Biochemist: The target is a cyclic nucleotide-binding domain-containing protein from a Rhodospirillales bacterium: MADKGAVTIECRAGDVLFEQGQPGDRAYMVRDGLLEVSLIVNGDKQVLGAVGPGEIVGEMALIDDQPRMATVTALDDCVLLAIDRASFRTRLDATDKTTRHLLNRFIHLIRAMAARLAESRAQPR

The starting minibinder is: MSKELLRIAMKINQLLVNGDRKAAVRLLRRRFGKDIPEYEDFKEYAEENGIDLEAFLAEASSQ

The two are predicted to dock like this:
Amino acid sequence: MADKGAVTIECRAGDVLFEQGQPGDRAYMVRDGLLEVSLIVNGDKQVLGAVGPGEIVGEMALIDDQPRMATVTALDDCVLLAIDRASFRTRLDATDKTTRHLLNRFIHLIRAMAARLAESRAQPR
Amino acid sequence: MSKELLRIAMKINQLLVNGDRKAAVRLLRRRFGKDIPEYEDFKEYAEENGIDLEAFLAEASSQ
């Protein structure tokens, strides 16, 4: 199995890679270009930041099997490495035990923070 | 600044996934330590979600 479930894909500026609340079955590493990470808070888009070459998105859904926490949109034309669940697990298992333990706990916190942000920003304005 | 803290937490998570624990620990200490205005609220929030923040930081700094 060459590339072990990792596939290069391309997307164009403005393309939505995945949306908050969708199920996820892969993660993406940026090889070229920039992605935008955002949440919907009280019906409004809140930009959390950008993700560039060498960085990964969409990993949380593969770790805790919960829906996508955020929406990811291409800011420019991108080349991405799409990594399926099995390949991602293999990569994660290559990290040390302490790192995996911390990651599992930290993801739980991140999801709780996102949920609280959505709740605390619910204003009529 | 909950949005800013979430952004930083997600960055730390990316570093951990990439196996760069040293960089993750350094960022964690800078942004979730005493220099964060909401440190006590964040610490309490972490505890509600099963994380003793100080123990987490100590463990993340080990080897």

Structural biologist: All structures here are modeled, so every effect on binding is a prediction, not a measurement.

Biochemist: What does V17F do in the binder's first helix?

Structural biologist: V17 touches the target's I56, E59, F88 and L103. Computed binding goes up, making this mutant the running best. Phenylalanine loses E59 but keeps the three hydrophobic partners, probably filling that patch better.

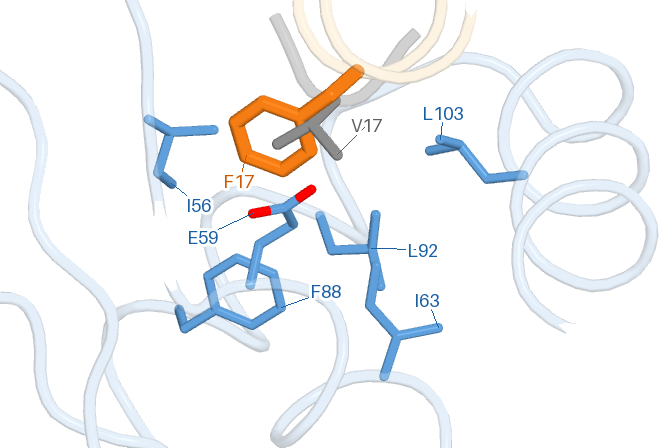
V17F, with the old side chain gray, the new one orange, and target residues including I56, F88 and L103 blue. In every panel, a dashed line is a polar contact in that particular model; the discussion ignores those that don't recur across predictions.

Biochemist: What about the binder's R21N with E59T?

Structural biologist: R21, in helix 2, meets target T98 and hydrogen-bonds to T99; E59, in helix 4, meets target L102 and forms a salt bridge with R105. Computed binding goes down sharply. No reliable pose emerges, perhaps because shorter, neutral side chains cannot maintain those polar links.

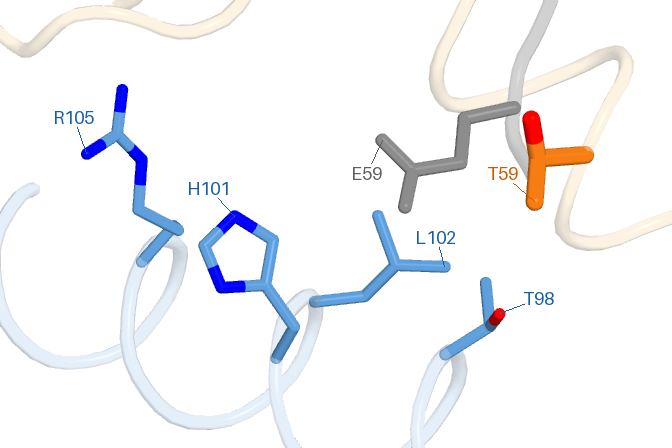
Binder E59T near target T98, L102 and R105.

Biochemist: And L6V with L16H, in helix 1?

Structural biologist: L6 rests against target L48 and A114, and L16 against L103 and F106. The pair sends computed binding far down, leaving the binder's placement uncertain. Polar histidine may suit that greasy surface poorly, though the substitutions aren't separated.

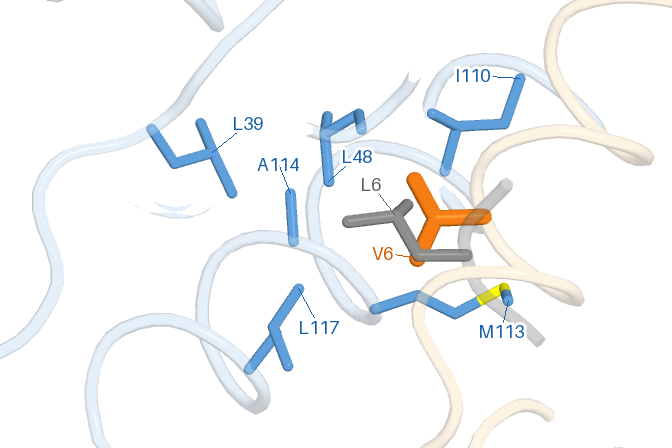
L6V beside target L48, M113, A114 and L117.

Biochemist: How does F56H fare?

Structural biologist: From helix 4, F56 contacts target L102 and F106. Computed binding goes down steeply, with no dependable pose. This spot seems to need a hydrophobic ring over a polar one.

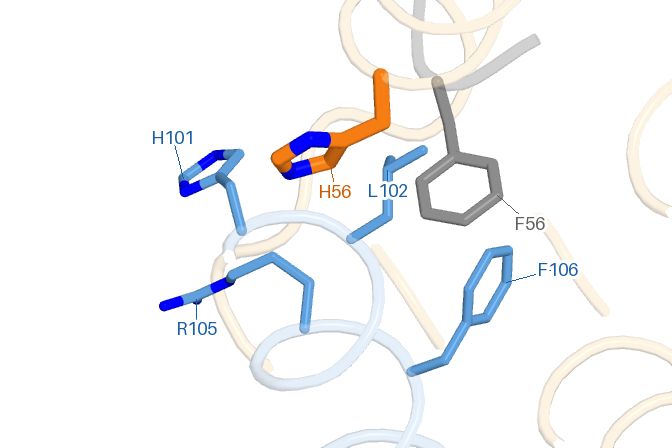
F56H with target L102 and F106.

Biochemist: Suppose helix 1 takes R7W and K11A?

Structural biologist: R7 lies against target L48, and K11 forms a salt bridge with target E55. Computed binding goes a long way down. The new contacts are unclear; either tryptophan's bulk or the missing charge pair could be responsible.

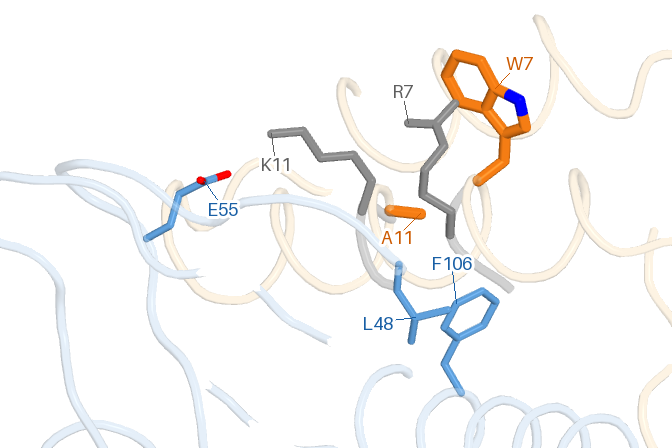
R7W and K11A, laid onto the earlier design's pose, with target L48, E55 and F106.

Biochemist: What happens with A46V and D52A?

Structural biologist: A46, in helix 3, grazes target L109, and the loop residue D52 grazes target R105. Computed binding goes down. Valine meets L109 more fully, while A52 has no steady partner. These contacts don't clearly explain the decline.

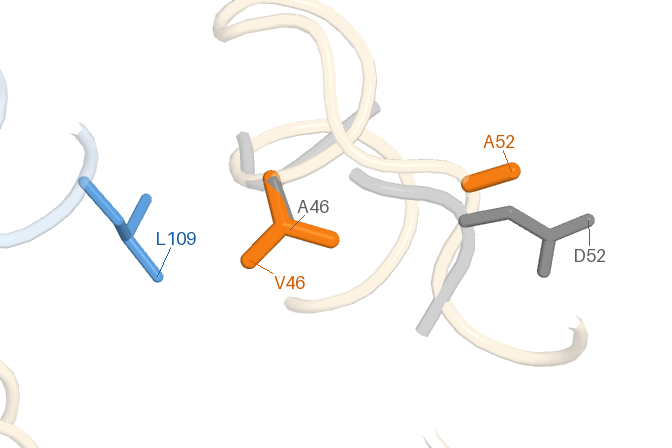
A46V and D52A with target L109.

Biochemist: And L16A with D52N?

Structural biologist: L16 sits against target L103 and F106, while D52 only skims R105. For this mutant computed binding goes down heavily, and the pose is unresolved. Alanine plausibly leaves a hydrophobic gap, though D52N may contribute.

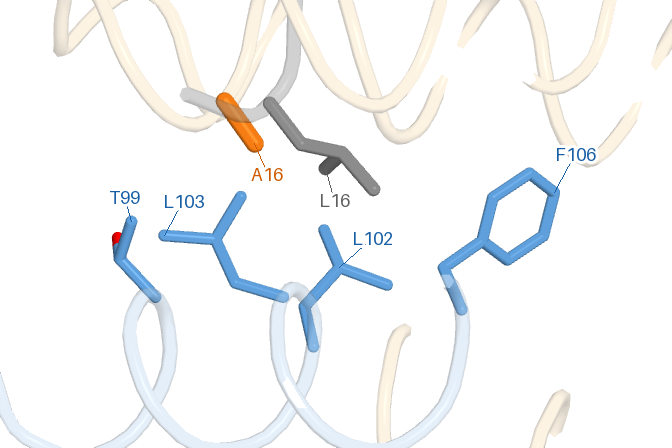
L16A near target L102, L103 and F106.

Biochemist: How about the binder's A9L and E59Y?

Structural biologist: A9, in helix 1, touches target F106 and M113; E59 touches target L102 and pairs with R105. Computed binding goes down. Leucine adds target L109 and I110, and tyrosine adds T98, but the salt bridge disappears, as does binder N13's hydrogen bond to target E59. Those losses may outweigh the extra packing.

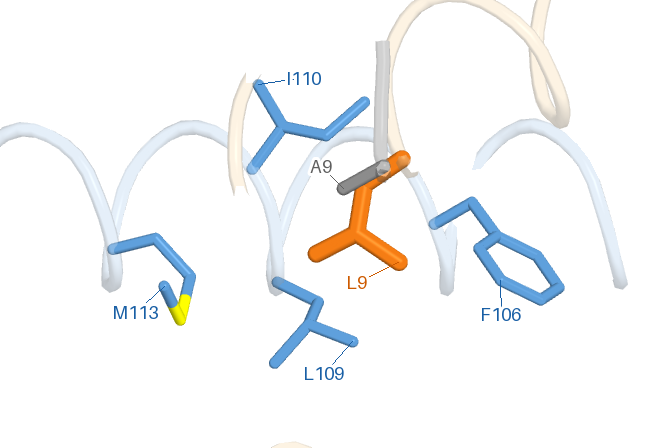
A9L among target F106, L109, I110 and M113.

Biochemist: What do L5M and L6V do together?

Structural biologist: In helix 1, L5 brushes target M113, and L6 contacts L48 and A114. Computed binding goes up substantially, and this becomes the running best. M5 still only brushes M113, while V6 shifts to target M113 and L117, and binder M1 also reaches L117. The helix may settle better, but neither substitution earns sole credit. L6V also appeared with L16H, which casts more suspicion on that histidine.

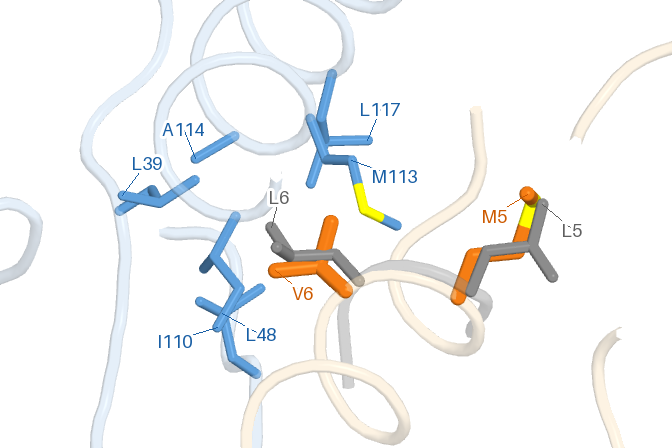
L6V and L5M near target L48, M113 and L117.

Biochemist: What about K3I with N13Y, in the same helix?

Structural biologist: K3 lightly touches target Q46, V47, L48 and L117; N13 hydrogen-bonds to target E59 and meets F106 and I110. Here computed binding goes down. I3 packs more closely, and Y13 keeps the hydrogen bond while adding target M60, L103 and I107. However, binder Q14 loses its bond to target I56's backbone, so tyrosine may be displacing its neighbors.

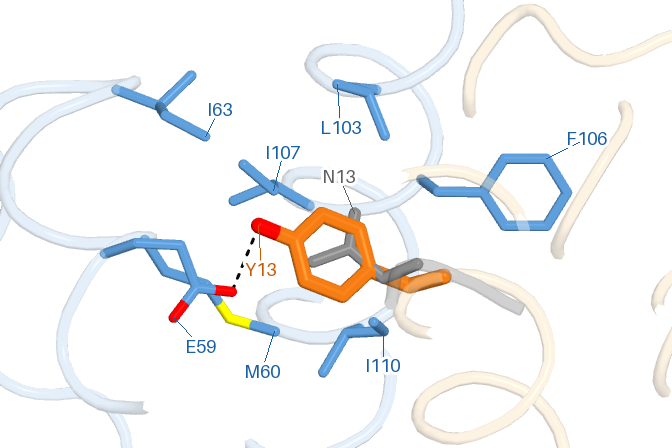
N13Y among target E59, M60, F106 and I110.

Biochemist: And N13Y paired with N18S?

Structural biologist: N13 has those same partners, and N18, also in helix 1, skims target G54. Computed binding goes down markedly. Y13 again spreads widely, S18 has no stable contact, and binder L16 loses target L102 and L103. Both mutants suggest crowding by tyrosine, without isolating it.

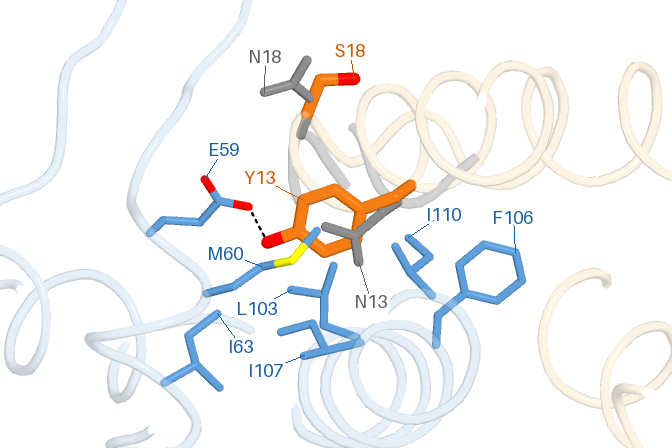
N13Y and N18S with target E59, M60 and L103.

Biochemist: What does L28K do in helix 2?

Structural biologist: L28 makes only glancing contact with target F106. Computed binding goes far down, and no trustworthy pose results. So slight a contact explains little; lysine's charge may disturb the binder's own core.

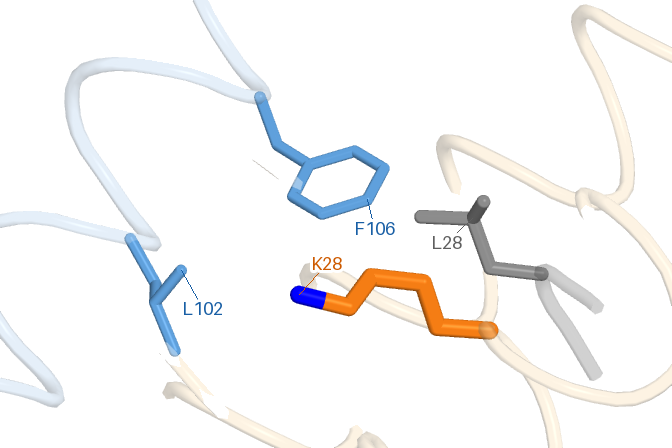
L28K near target L102 and F106.

Biochemist: And the loop substitution I51V?

Structural biologist: I51 contacts target R105, F106 and L109. Computed binding is essentially unchanged, so the running best keeps isoleucine. Valine loses F106 but holds the other two, which apparently suffices.

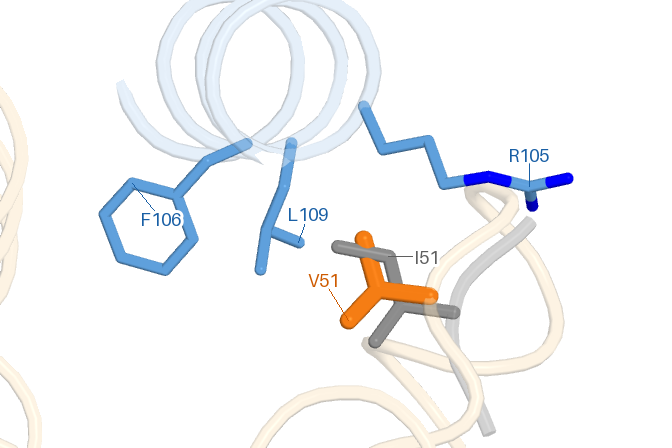
I51V beside target R105, F106 and L109.

Biochemist: How does R21A fare?

Structural biologist: R21 now forms a salt bridge with target D96, hydrogen-bonds to T99 and touches T98 and L102. Without it, computed binding goes down sharply and the pose is uncertain. Alanine offers neither charge nor reach, suggesting that arginine anchors this edge.

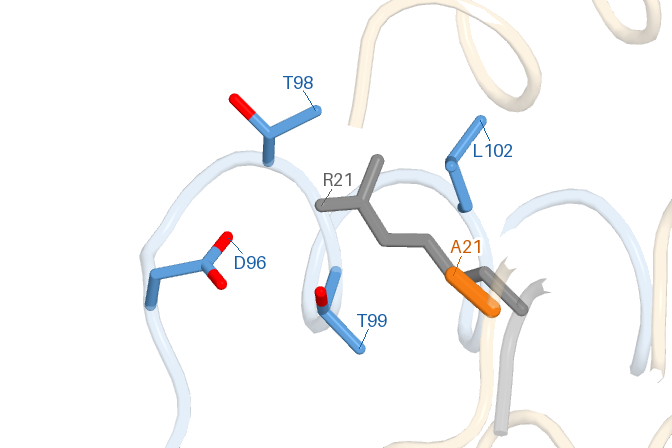
R21A with target D96, T98, T99 and L102.

Biochemist: What about F42I in helix 3?

Structural biologist: F42 leans on target M113. The substitution drives computed binding steeply down. Isoleucine finds no lasting target contact, and binder M1 and V6 lose target L117, so the ring may also brace helix 1.

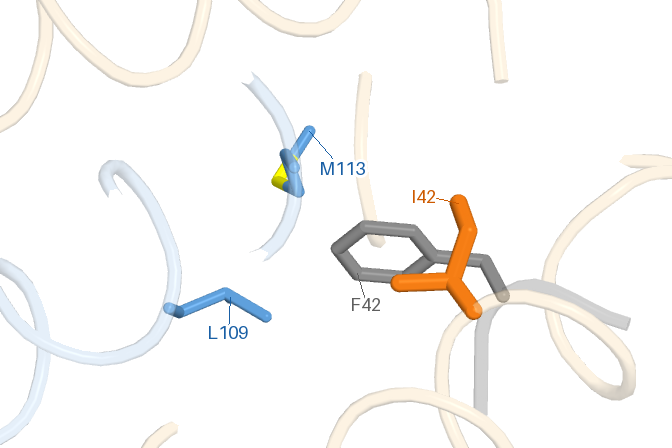
F42I near target L109 and M113.

Biochemist: And Q14I with L16Y?

Structural biologist: Q14 hydrogen-bonds to target I56's backbone, while L16 meets target L102, L103 and F106. Computed binding goes down greatly, with no settled pose. Isoleucine's side chain cannot make that bond, and tyrosine may be too large; either could matter.

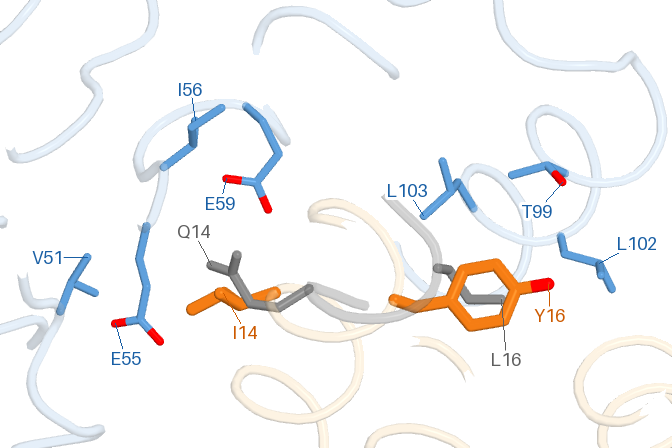
L16Y and Q14I with target I56, L102 and L103.

Biochemist: What comes of K3M and L16V?

Structural biologist: K3 grazes target Q46 through L48 and L117, and L16 contacts L102, L103 and F106. Computed binding goes down by a wide margin. Methionine settles against Q46, L48 and L117, but valine loses F106. It may be too short, although K3M could share the blame.

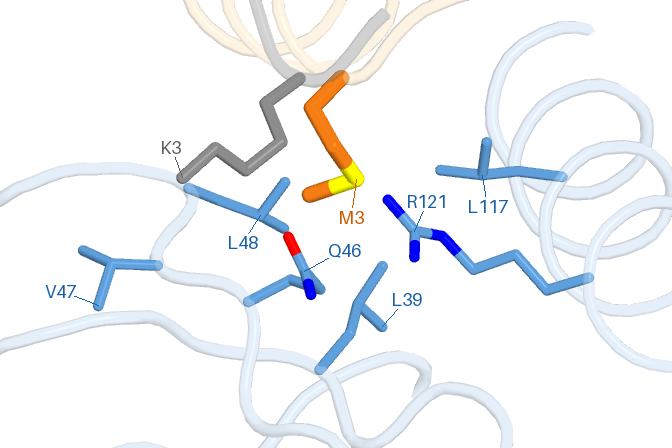
K3M near target Q46, L48 and L117.

Biochemist: And L16I with Y45F?

Structural biologist: L16 has those same partners. Y45, in helix 3, lies against target L109, A112, M113 and R116, and hydrogen-bonds to A112's backbone. Computed binding goes up, giving a new running best. I16 keeps L103 and F106 but loses L102, and F45 keeps the ring's contacts without the hydrogen bond. The hydroxyl seems dispensable, but the contacts don't reveal which substitution helps or why.

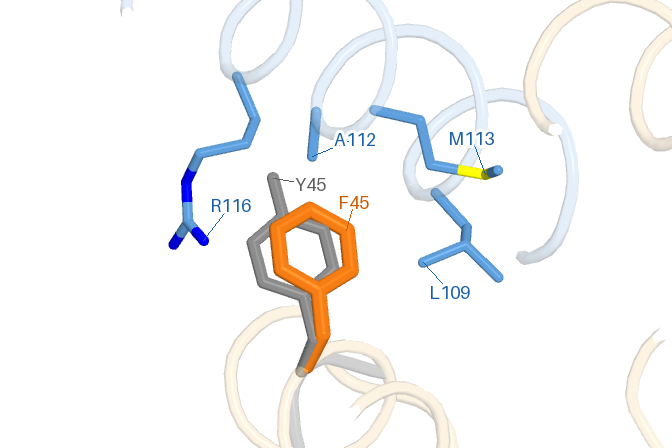
Y45F against target L109, A112, M113 and R116.

Biochemist: Which design comes out best overall?

Structural biologist: The one carrying L5M, L6V, L16I, V17F and Y45F. Its computed binding is far above the start's, with a confidently modeled interface: MSKEMVRIAMKINQLIFNGDRKAAVRLLRRRFGKDIPEYEDFKEFAEENGIDLEAFLAEASSQ

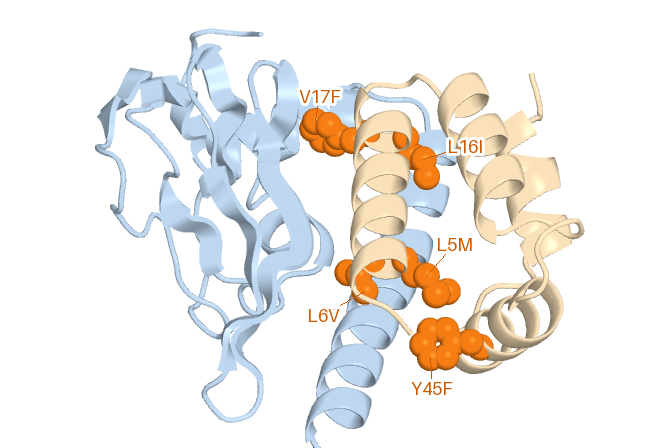
The final complex, with the target pale blue, the binder pale orange and side chains that differ from the start as orange spheres.

Biochemist: So what does this target want from a binder?

Structural biologist: The predictions favor hydrophobic coverage of the target's helical surface from L102 to L117. On the binder, that means phenylalanine at 17, 42 and 56, an aromatic ring at 45, and leucine or isoleucine at 16, reaching target F106. Valine at 6 is favored alongside methionine at 5, while 51 accepts isoleucine or valine.

They also favor keeping arginine at 21, though its polar contacts vary between models, and the links from binder K11, N13, Q14 and E59 to target E55, E59, I56's backbone and R105, respectively.

They disfavor histidine at 56, lysine at 28, isoleucine at 42 and alanine at 21. Judging only from paired substitutions, bulk at 9 or 13 and small, polar or aromatic residues at 16 are also best avoided. Extra contacts do not reliably raise computed binding, especially when they displace existing ones.